# Mutating an antibody Fv against a multi-ubiquitin domain protein

This site mixes charged side chains, hydrophobic patches and exposed loop backbone. A binder must cover the nonpolar surface while replacing the water it strips from polar groups. The target is a multi-ubiquitin domain-containing protein from Eubacteriales, possibly just one domain of it.

Target sequence: MNNLNNINNNPDLHKKGTIIIVNGRSIETFEKKLTFEQIVQLAFNEYTPSESTVYTVTYSKNEHDKGMLTEGDVITVRKELVFNVTKTSRS

Starting Fv: VH: DVKLVESGGGLVKLGGSLKLSCAASGFKISFYAMSWVRQTPEKRLELVAVIGSVDGDTYYPDTVKGRFTISRDNAQNTLYLQMSSLKSEDTALYYCARENLMIGPAFDYWGQGTTLTVSS VL: DVVMTQTPLSLPVSLGDQASISCRSSQSLLDSNGNTMLHWYLQKPGQSPKLLIYKASIRFSGVPDRFSGSGSGTDFTLKISRVEAEDLGVYFCSQTLGQLTTFGGGTKLEIK

The predicted pose of the binder on its target:
Amino acid sequence: MNNLNNINNNPDLHKKGTIIIVNGRSIETFEKKLTFEQIVQLAFNEYTPSESTVYTVTYSKNEHDKGMLTEGDVITVRKELVFNVTKTSRS
Amino acid sequence: DVKLVESGGGLVKLGGSLKLSCAASGFKISFYAMSWVRQTPEKRLELVAVIGSVDGDTYYPDTVKGRFTISRDNAQNTLYLQMSSLKSEDTALYYCARENLMIGPAFDYWGQGTTLTVSS
Amino acid sequence: DVVMTQTPLSLPVSLGDQASISCRSSQSLLDSNGNTMLHWYLQKPGQSPKLLIYKASIRFSGVPDRFSGSGSGTDFTLKISRVEAEDLGVYFCSQTLGQLTTFGGGTKLEIK
């Protein structure tokens, strides 16, 4: 629990961006959380799932902080979190 | 093609209420933080409401806090601004605006605006 | 709130002139990642604002290279190397370092 509950009303409080890595690119995000769909949007500047288009998202920061996201999942943004996003076409 | 279209403006008496809408197309409104920004008759730009993309957290300047409520309907891809206890200083052209997911809180697309006039 | 002050309020020019617009903030706009959270918009007559420059110096997609932004800390400048007719309108700076965006009062670029 953050002991800074009233700091958001402080006029000097700065909005802070967090650096994450998406497909090898450093991206600054101001979101506290990102959805699977938002991460795909960050990777490809699109999110257009269909019967023939499937996206895969994995994340990693260290050996104890890694996994896969599926549609509808939400991840809390953490400094230098690494995402690998693939777009797969199926017939 | 990204498009934002505001509607619902009009003439309202002091103390009245009005709800503005912003229809979005070309993107899913749930993927982006969205804002209402007004332009006063003096041409000043003022942010009046923000809604976050994931948690839907809302933020308001003190000038409208408690009187204005931002919301959205993801199924209709529409952003709303519910305004109550309207004052003469609320007279303005109201824009909806989208934050760019890649560059942060700067607004990459704006609608054409809808006008609210508050009369005595 | 972070107060944004623009000068001049009006900037009359001839087409082909260089133009320079100033924006000052009441506090530093440098964030903890080394980015300057200062942005520029152009509002052409009868239109909504459009993003030109973000993070002080980066041109948004489709913005001609005759537009450039510079500055750091609290003092910022937008320059137009050769003004064209489509550049006329009102320029606004804004800050997004604080929780709530605030805007400068605008600078009208117009033909003298």

All structures and binding effects here are predictions from modelled interfaces, not measurements. HC and LC mark the binder's heavy and light chains, each numbered sequentially, and residues without a chain label belong to the target. Each variant is built on the working design, the best so far, and compared with it.

1. With HC Y32→M / LC N33→L / LC N35→D, predicted binding is far worse. In CDR-L1, LC N33 hydrogen-bonds to the G17 backbone and E28 and rests against I19, while LC N35 also bonds to E28. HC Y32 only grazes Q41. The variant has no reliable pose, but leucine cannot make those bonds and aspartate would likely repel E28.

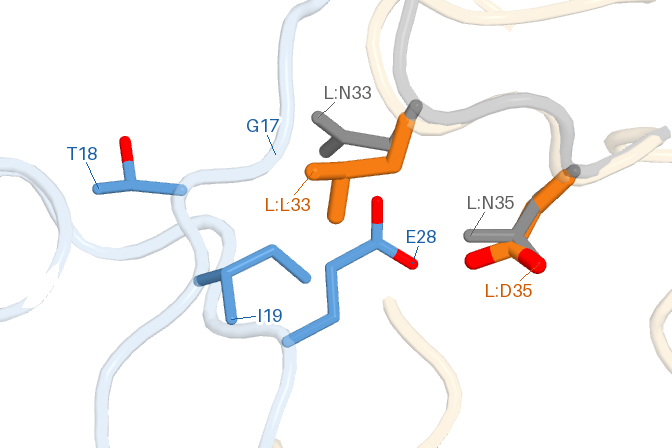
LC N33→L / LC N35→D, laid onto the earlier pose near G17, I19 and E28, with old side chains gray, new ones orange and target residues blue. Each close-up shows one of several predicted models, with close polar atoms joined by dashes; the text goes by what most predictions agree on, which may be fewer bonds.

2. Carrying HC Y59→E / LC N33→L / LC N35→R / LC G98→F, the Fv is predicted to be a weaker binder. LC R35 forms a salt bridge with E28 and LC F98 lies against H14, but LC L33 merely brushes G17 and E28. HC E59 loses a faint touch on K32, and HC L101 leaves Q38 and Q41. The new contacts apparently cannot repay the losses.

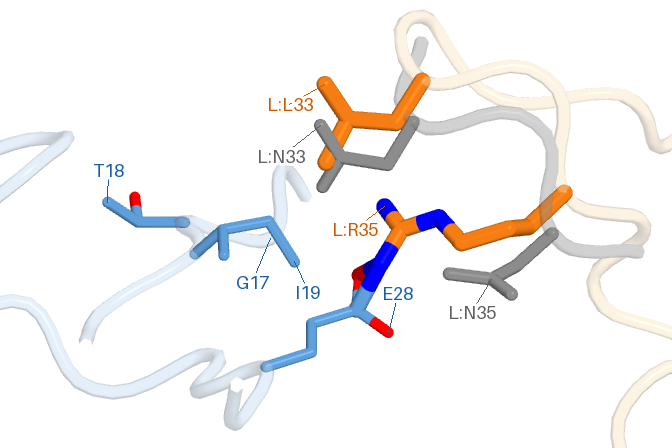
LC N33→L / LC N35→R near G17, I19 and E28.

3. The predicted outcome of LC S32→A / LC N33→Q is a large loss, with no dependable pose. LC S32 has only a marginal contact with K16, so suspicion falls on LC position 33. Glutamine keeps the amide, but its extra methylene may misplace it relative to G17 and E28.

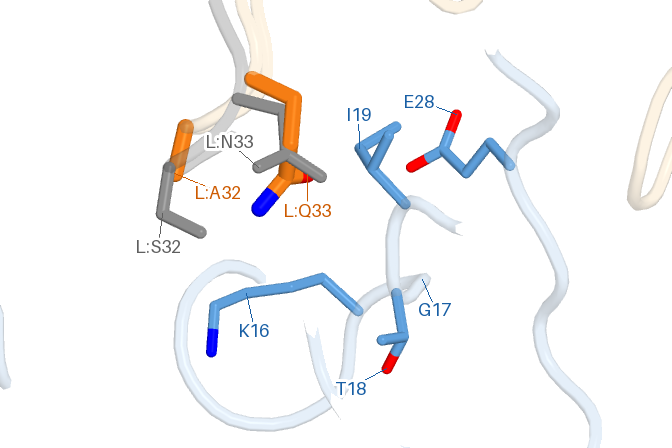
LC S32→A / LC N33→Q near K16, G17, I19 and E28.

4. With HC S30→R / HC D55→F / LC N33→V / LC L97→I, the Fv is expected to bind far worse. No pose is trustworthy. The mutations remove the HC D55 salt bridge to K33 and the hydrogen-bonding amide of LC N33, and alter LC L97, which contacts H14 and the K15 backbone. HC S30 only skims Q38. The blame cannot be divided.

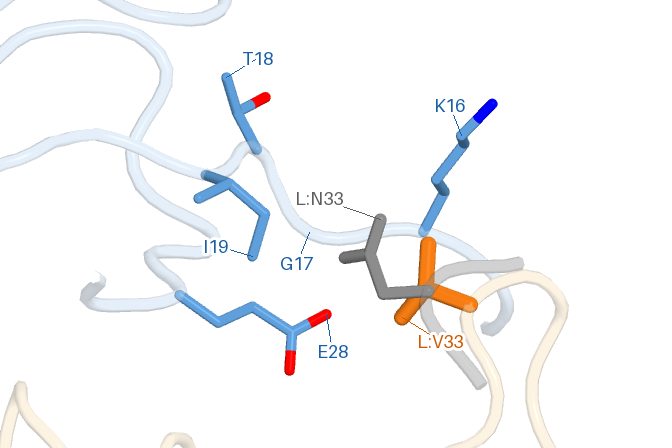
LC N33→V near G17, I19 and E28.

5. Carrying HC D55→Y / HC P105→E / LC G98→I, the Fv is a much weaker binder in the prediction, and its placement is uncertain. Tyrosine cannot replace the charge pairing with K33, glutamate puts a charge where proline meets F30, and isoleucine adds bulk near L13 and K15. Any of these could be costly.

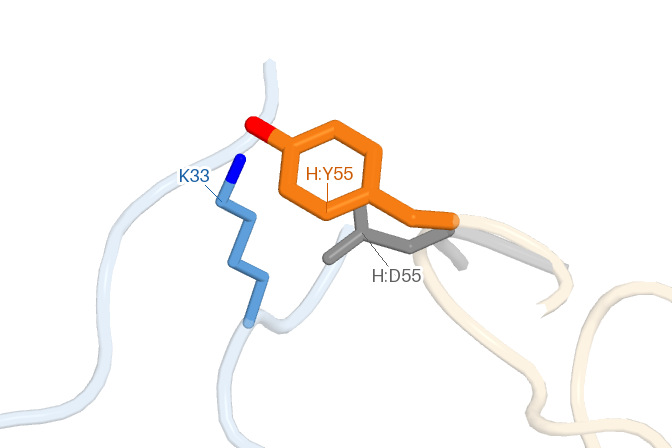
HC D55→Y, laid onto the earlier pose near K33.

6. The computed outcome of HC F31→L / HC I103→V / HC F107→Y is an improvement. In CDR-H1, leucine keeps the E37 contact and the backbone hydrogen bond to Q38, trading packing against Y47 for packing against Q38. HC V103 gives up a slight touch on F30, HC position 107 stays clear of the target, and LC N35 settles against E28. Leucine may fit better, though no variant isolates it. All three mutations are carried forward.

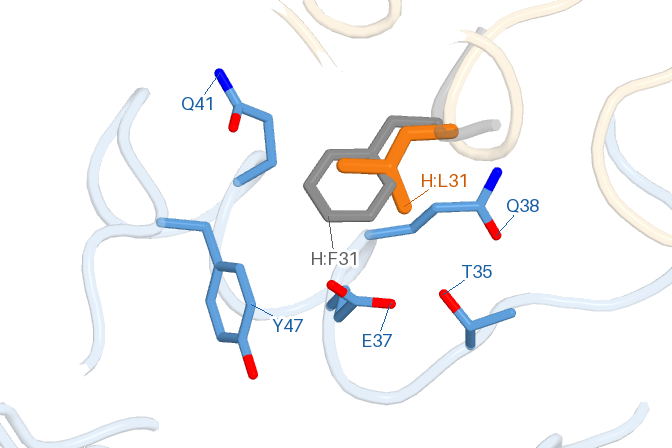
HC F31→L near E37, Q38 and Y47.

7. With LC N33→L alone, predicted binding is far worse and no convincing pose remains. This isolates the position. Leucine is similar in size to asparagine but cannot hydrogen-bond to the G17 backbone or E28, which suggests that polarity matters here more than packing against I19.

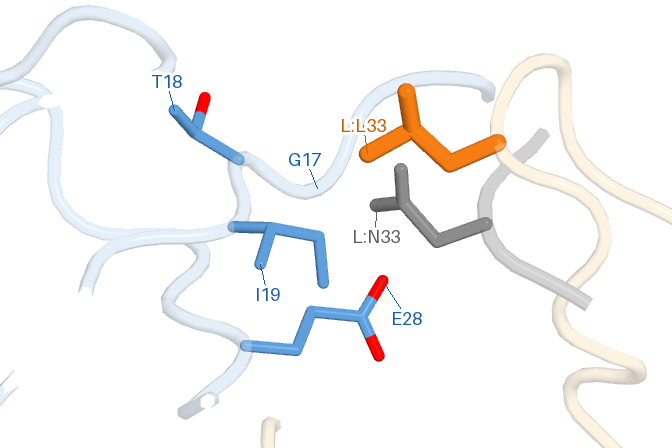
LC N33→L near G17, I19 and E28.

8. Carrying LC T96→S, the Fv is predicted to be a stronger binder. In CDR-L3, threonine only grazes K15, whereas serine bonds to it through its own backbone. Removing the methyl group may let the loop sit more favorably. The gain comes although LC K55 loses its salt bridge to E28, and the mutation joins the working design.

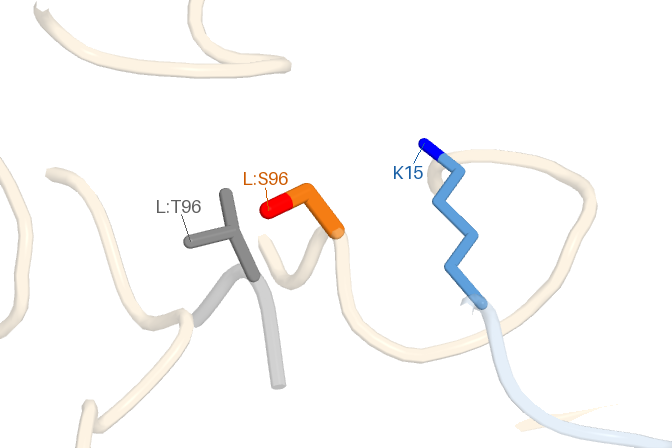
LC T96→S near K15.

9. The predicted outcome of HC S30→N / HC A33→S / LC T36→I / LC M37→F is an improvement. Only LC position 37 steadily touches the target: methionine meets F30, while phenylalanine reaches both F30 and K15. The pose shifts, bringing HC V54 against T35 and V74 and HC Y59 against I7. Lost are the HC D57 salt bridge to K32, the LC Q27 bond to H14 and the HC L101 contact with Q38. Broader nonpolar packing may explain the gain, but the credit is shared and all four are kept.

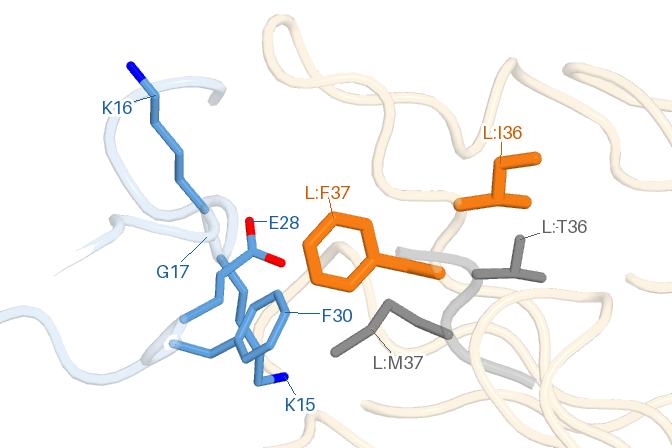
LC T36→I / LC M37→F near K15, E28 and F30.

10. With HC P105→I / LC Q99→Y, the Fv is expected to bind far worse. Isoleucine keeps the F30 contact. Tyrosine leans on K15, giving up glutamine's contact with I7 and its hydrogen bonds to N8 and the L13 backbone. The pose moves, so HC V54 leaves T35 and V74, and HC L101 trades K15 for Q38. This rearrangement may underlie the loss.

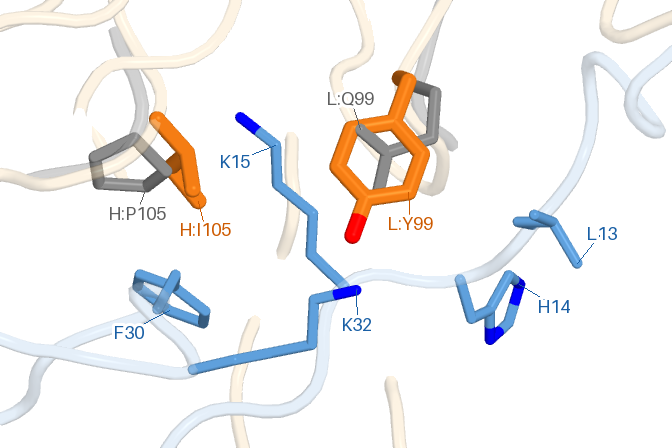
HC P105→I / LC Q99→Y near L13, K15 and F30, with the old binder laid onto the new pose.

11. Carrying HC P105→I / HC A106→P, the Fv is a stronger binder in the prediction. The contacts do not explain it: HC position 105 leaves F30, the new proline has no lasting contact, and the LC K55 salt bridge to E28, which had returned, disappears again. Moving the proline may favor a useful CDR-H3 shape. Both mutations are kept, so HC I105 is evidently not harmful in every setting.

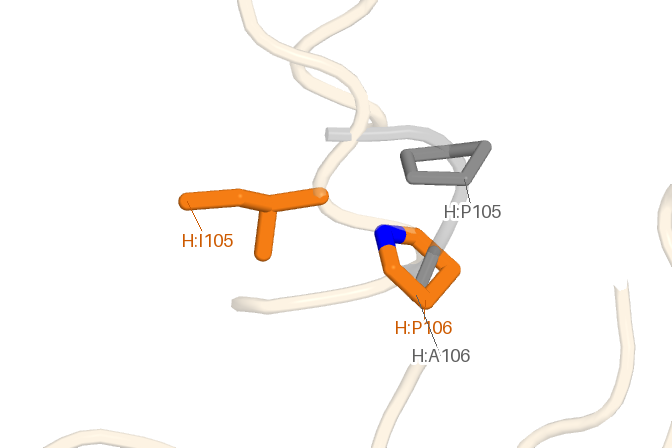
HC P105→I / HC A106→P, with the old binder laid onto the new pose and no target residue close enough to draw.

12. The computed outcome of LC N33→D / LC G98→D is essentially no change. LC D33 exchanges the G17 hydrogen bond for a salt bridge with K16. LC D98 lies against H14 in place of glycine's backbone bond to K15, and LC Q99 loses its bond to L13. Aspartate, short and polar like asparagine, seems tolerable at LC position 33 in this setting. Neither mutation is kept.

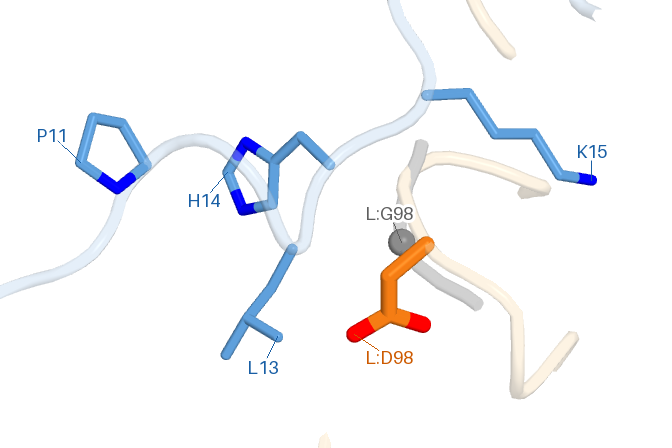
LC G98→D near L13, H14 and K15.

13. With LC L97→F, predicted binding is about the same. Leucine sits against H14 and pairs backbones with K15, while phenylalanine only brushes these residues, N8 and L13. The LC Q99 bond to L13 also goes. The contacts do not show why this costs so little, and leucine stays.

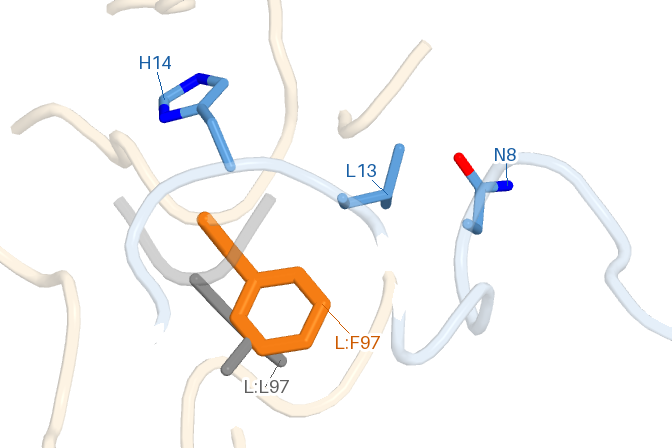
LC L97→F near N8, L13 and H14.

14. Carrying LC Q99→Y, the Fv is predicted to be much the same binder as the working design. Tyrosine replaces the hydrogen bond to the L13 backbone with packing against L13, and LC N33 regains its bond to E28. The large loss in variant 10 therefore probably depends on the combination or the earlier background. Glutamine stays.

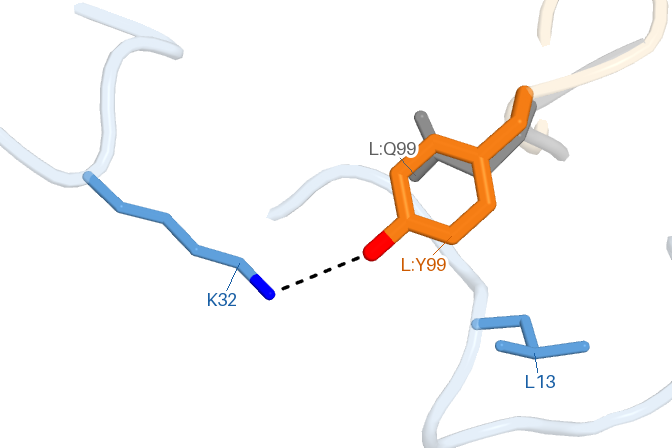
LC Q99→Y near L13 and K32, with the old binder laid onto the new pose.

15. The predicted outcome of HC L101→M / HC G104→S / LC L97→S / LC L100→H is a large loss. Methionine keeps leucine's contacts and backbone pairing with F30 and E31, but exchanges K15 and the T29 bond for D12 and H14. HC S104 bonds to H14 and meets F30. LC S97 loses H14 and K15, only grazing L13, and LC H100 brushes N10. In the shifted pose, HC V50 reaches P11 and HC Y59 reaches N10, but LC N35 and LC K55 leave F30, HC K28 loses its salt bridge to E37, and HC E99 nears the like-charged D12. Those costs appear to outweigh the new contacts.

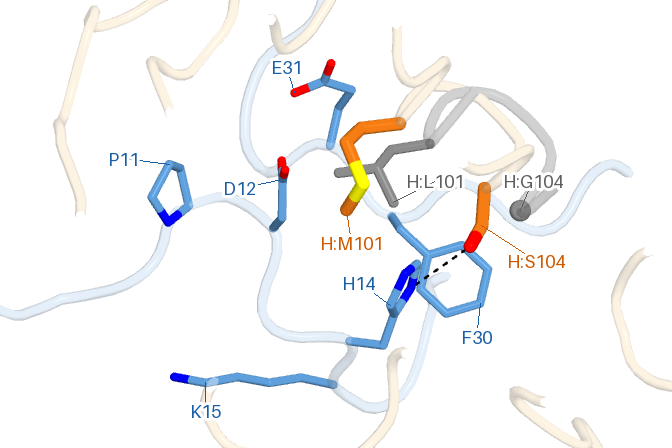
HC L101→M / HC G104→S near D12, H14, K15, F30 and E31.

The best design is variant 11, which also carries the mutations of variants 6, 8 and 9. Its modelled interface is confident, and it is predicted to bind far better than the starting Fv.

Final Fv: VH: DVKLVESGGGLVKLGGSLKLSCAASGFKINLYSMSWVRQTPEKRLELVAVIGSVDGDTYYPDTVKGRFTISRDNAQNTLYLQMSSLKSEDTALYYCARENLMVGIPYDYWGQGTTLTVSS VL: DVVMTQTPLSLPVSLGDQASISCRSSQSLLDSNGNIFLHWYLQKPGQSPKLLIYKASIRFSGVPDRFSGSGSGTDFTLKISRVEAEDLGVYFCSQSLGQLTTFGGGTKLEIK

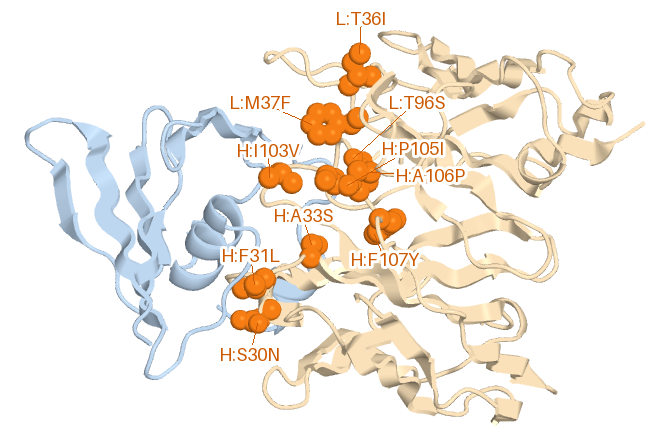
The final complex, with the target pale blue, the binder pale orange and side chains that differ from the start as orange spheres.

The predictions favor nonpolar packing around F30 and K15, supplied by LC F37 and HC L101, with backbone hydrogen bonds along T29 to E31 from CDR-H3 and to K15 from CDR-L3. Serine is preferred to threonine at LC position 96, while LC positions 97 and 99 each tolerate an aromatic ring. Hydrophobic HC L31, HC V54 and HC M102 extend the interface over Q38, V74 and L42, respectively.

Around that core, the favored design has a short polar side chain at LC position 33 near G17, hydrogen bonds from LC N35 to E28 and from HC S53 to E31 and Q38, and salt bridges from HC D55 to K33 and from HC K28 to E37. The clearest thing to avoid is leucine at LC position 33. Combined mutations also caution against valine or glutamine there, an acid facing E28 or D12, an aromatic replacing HC D55, and shifts that pull the light chain off F30.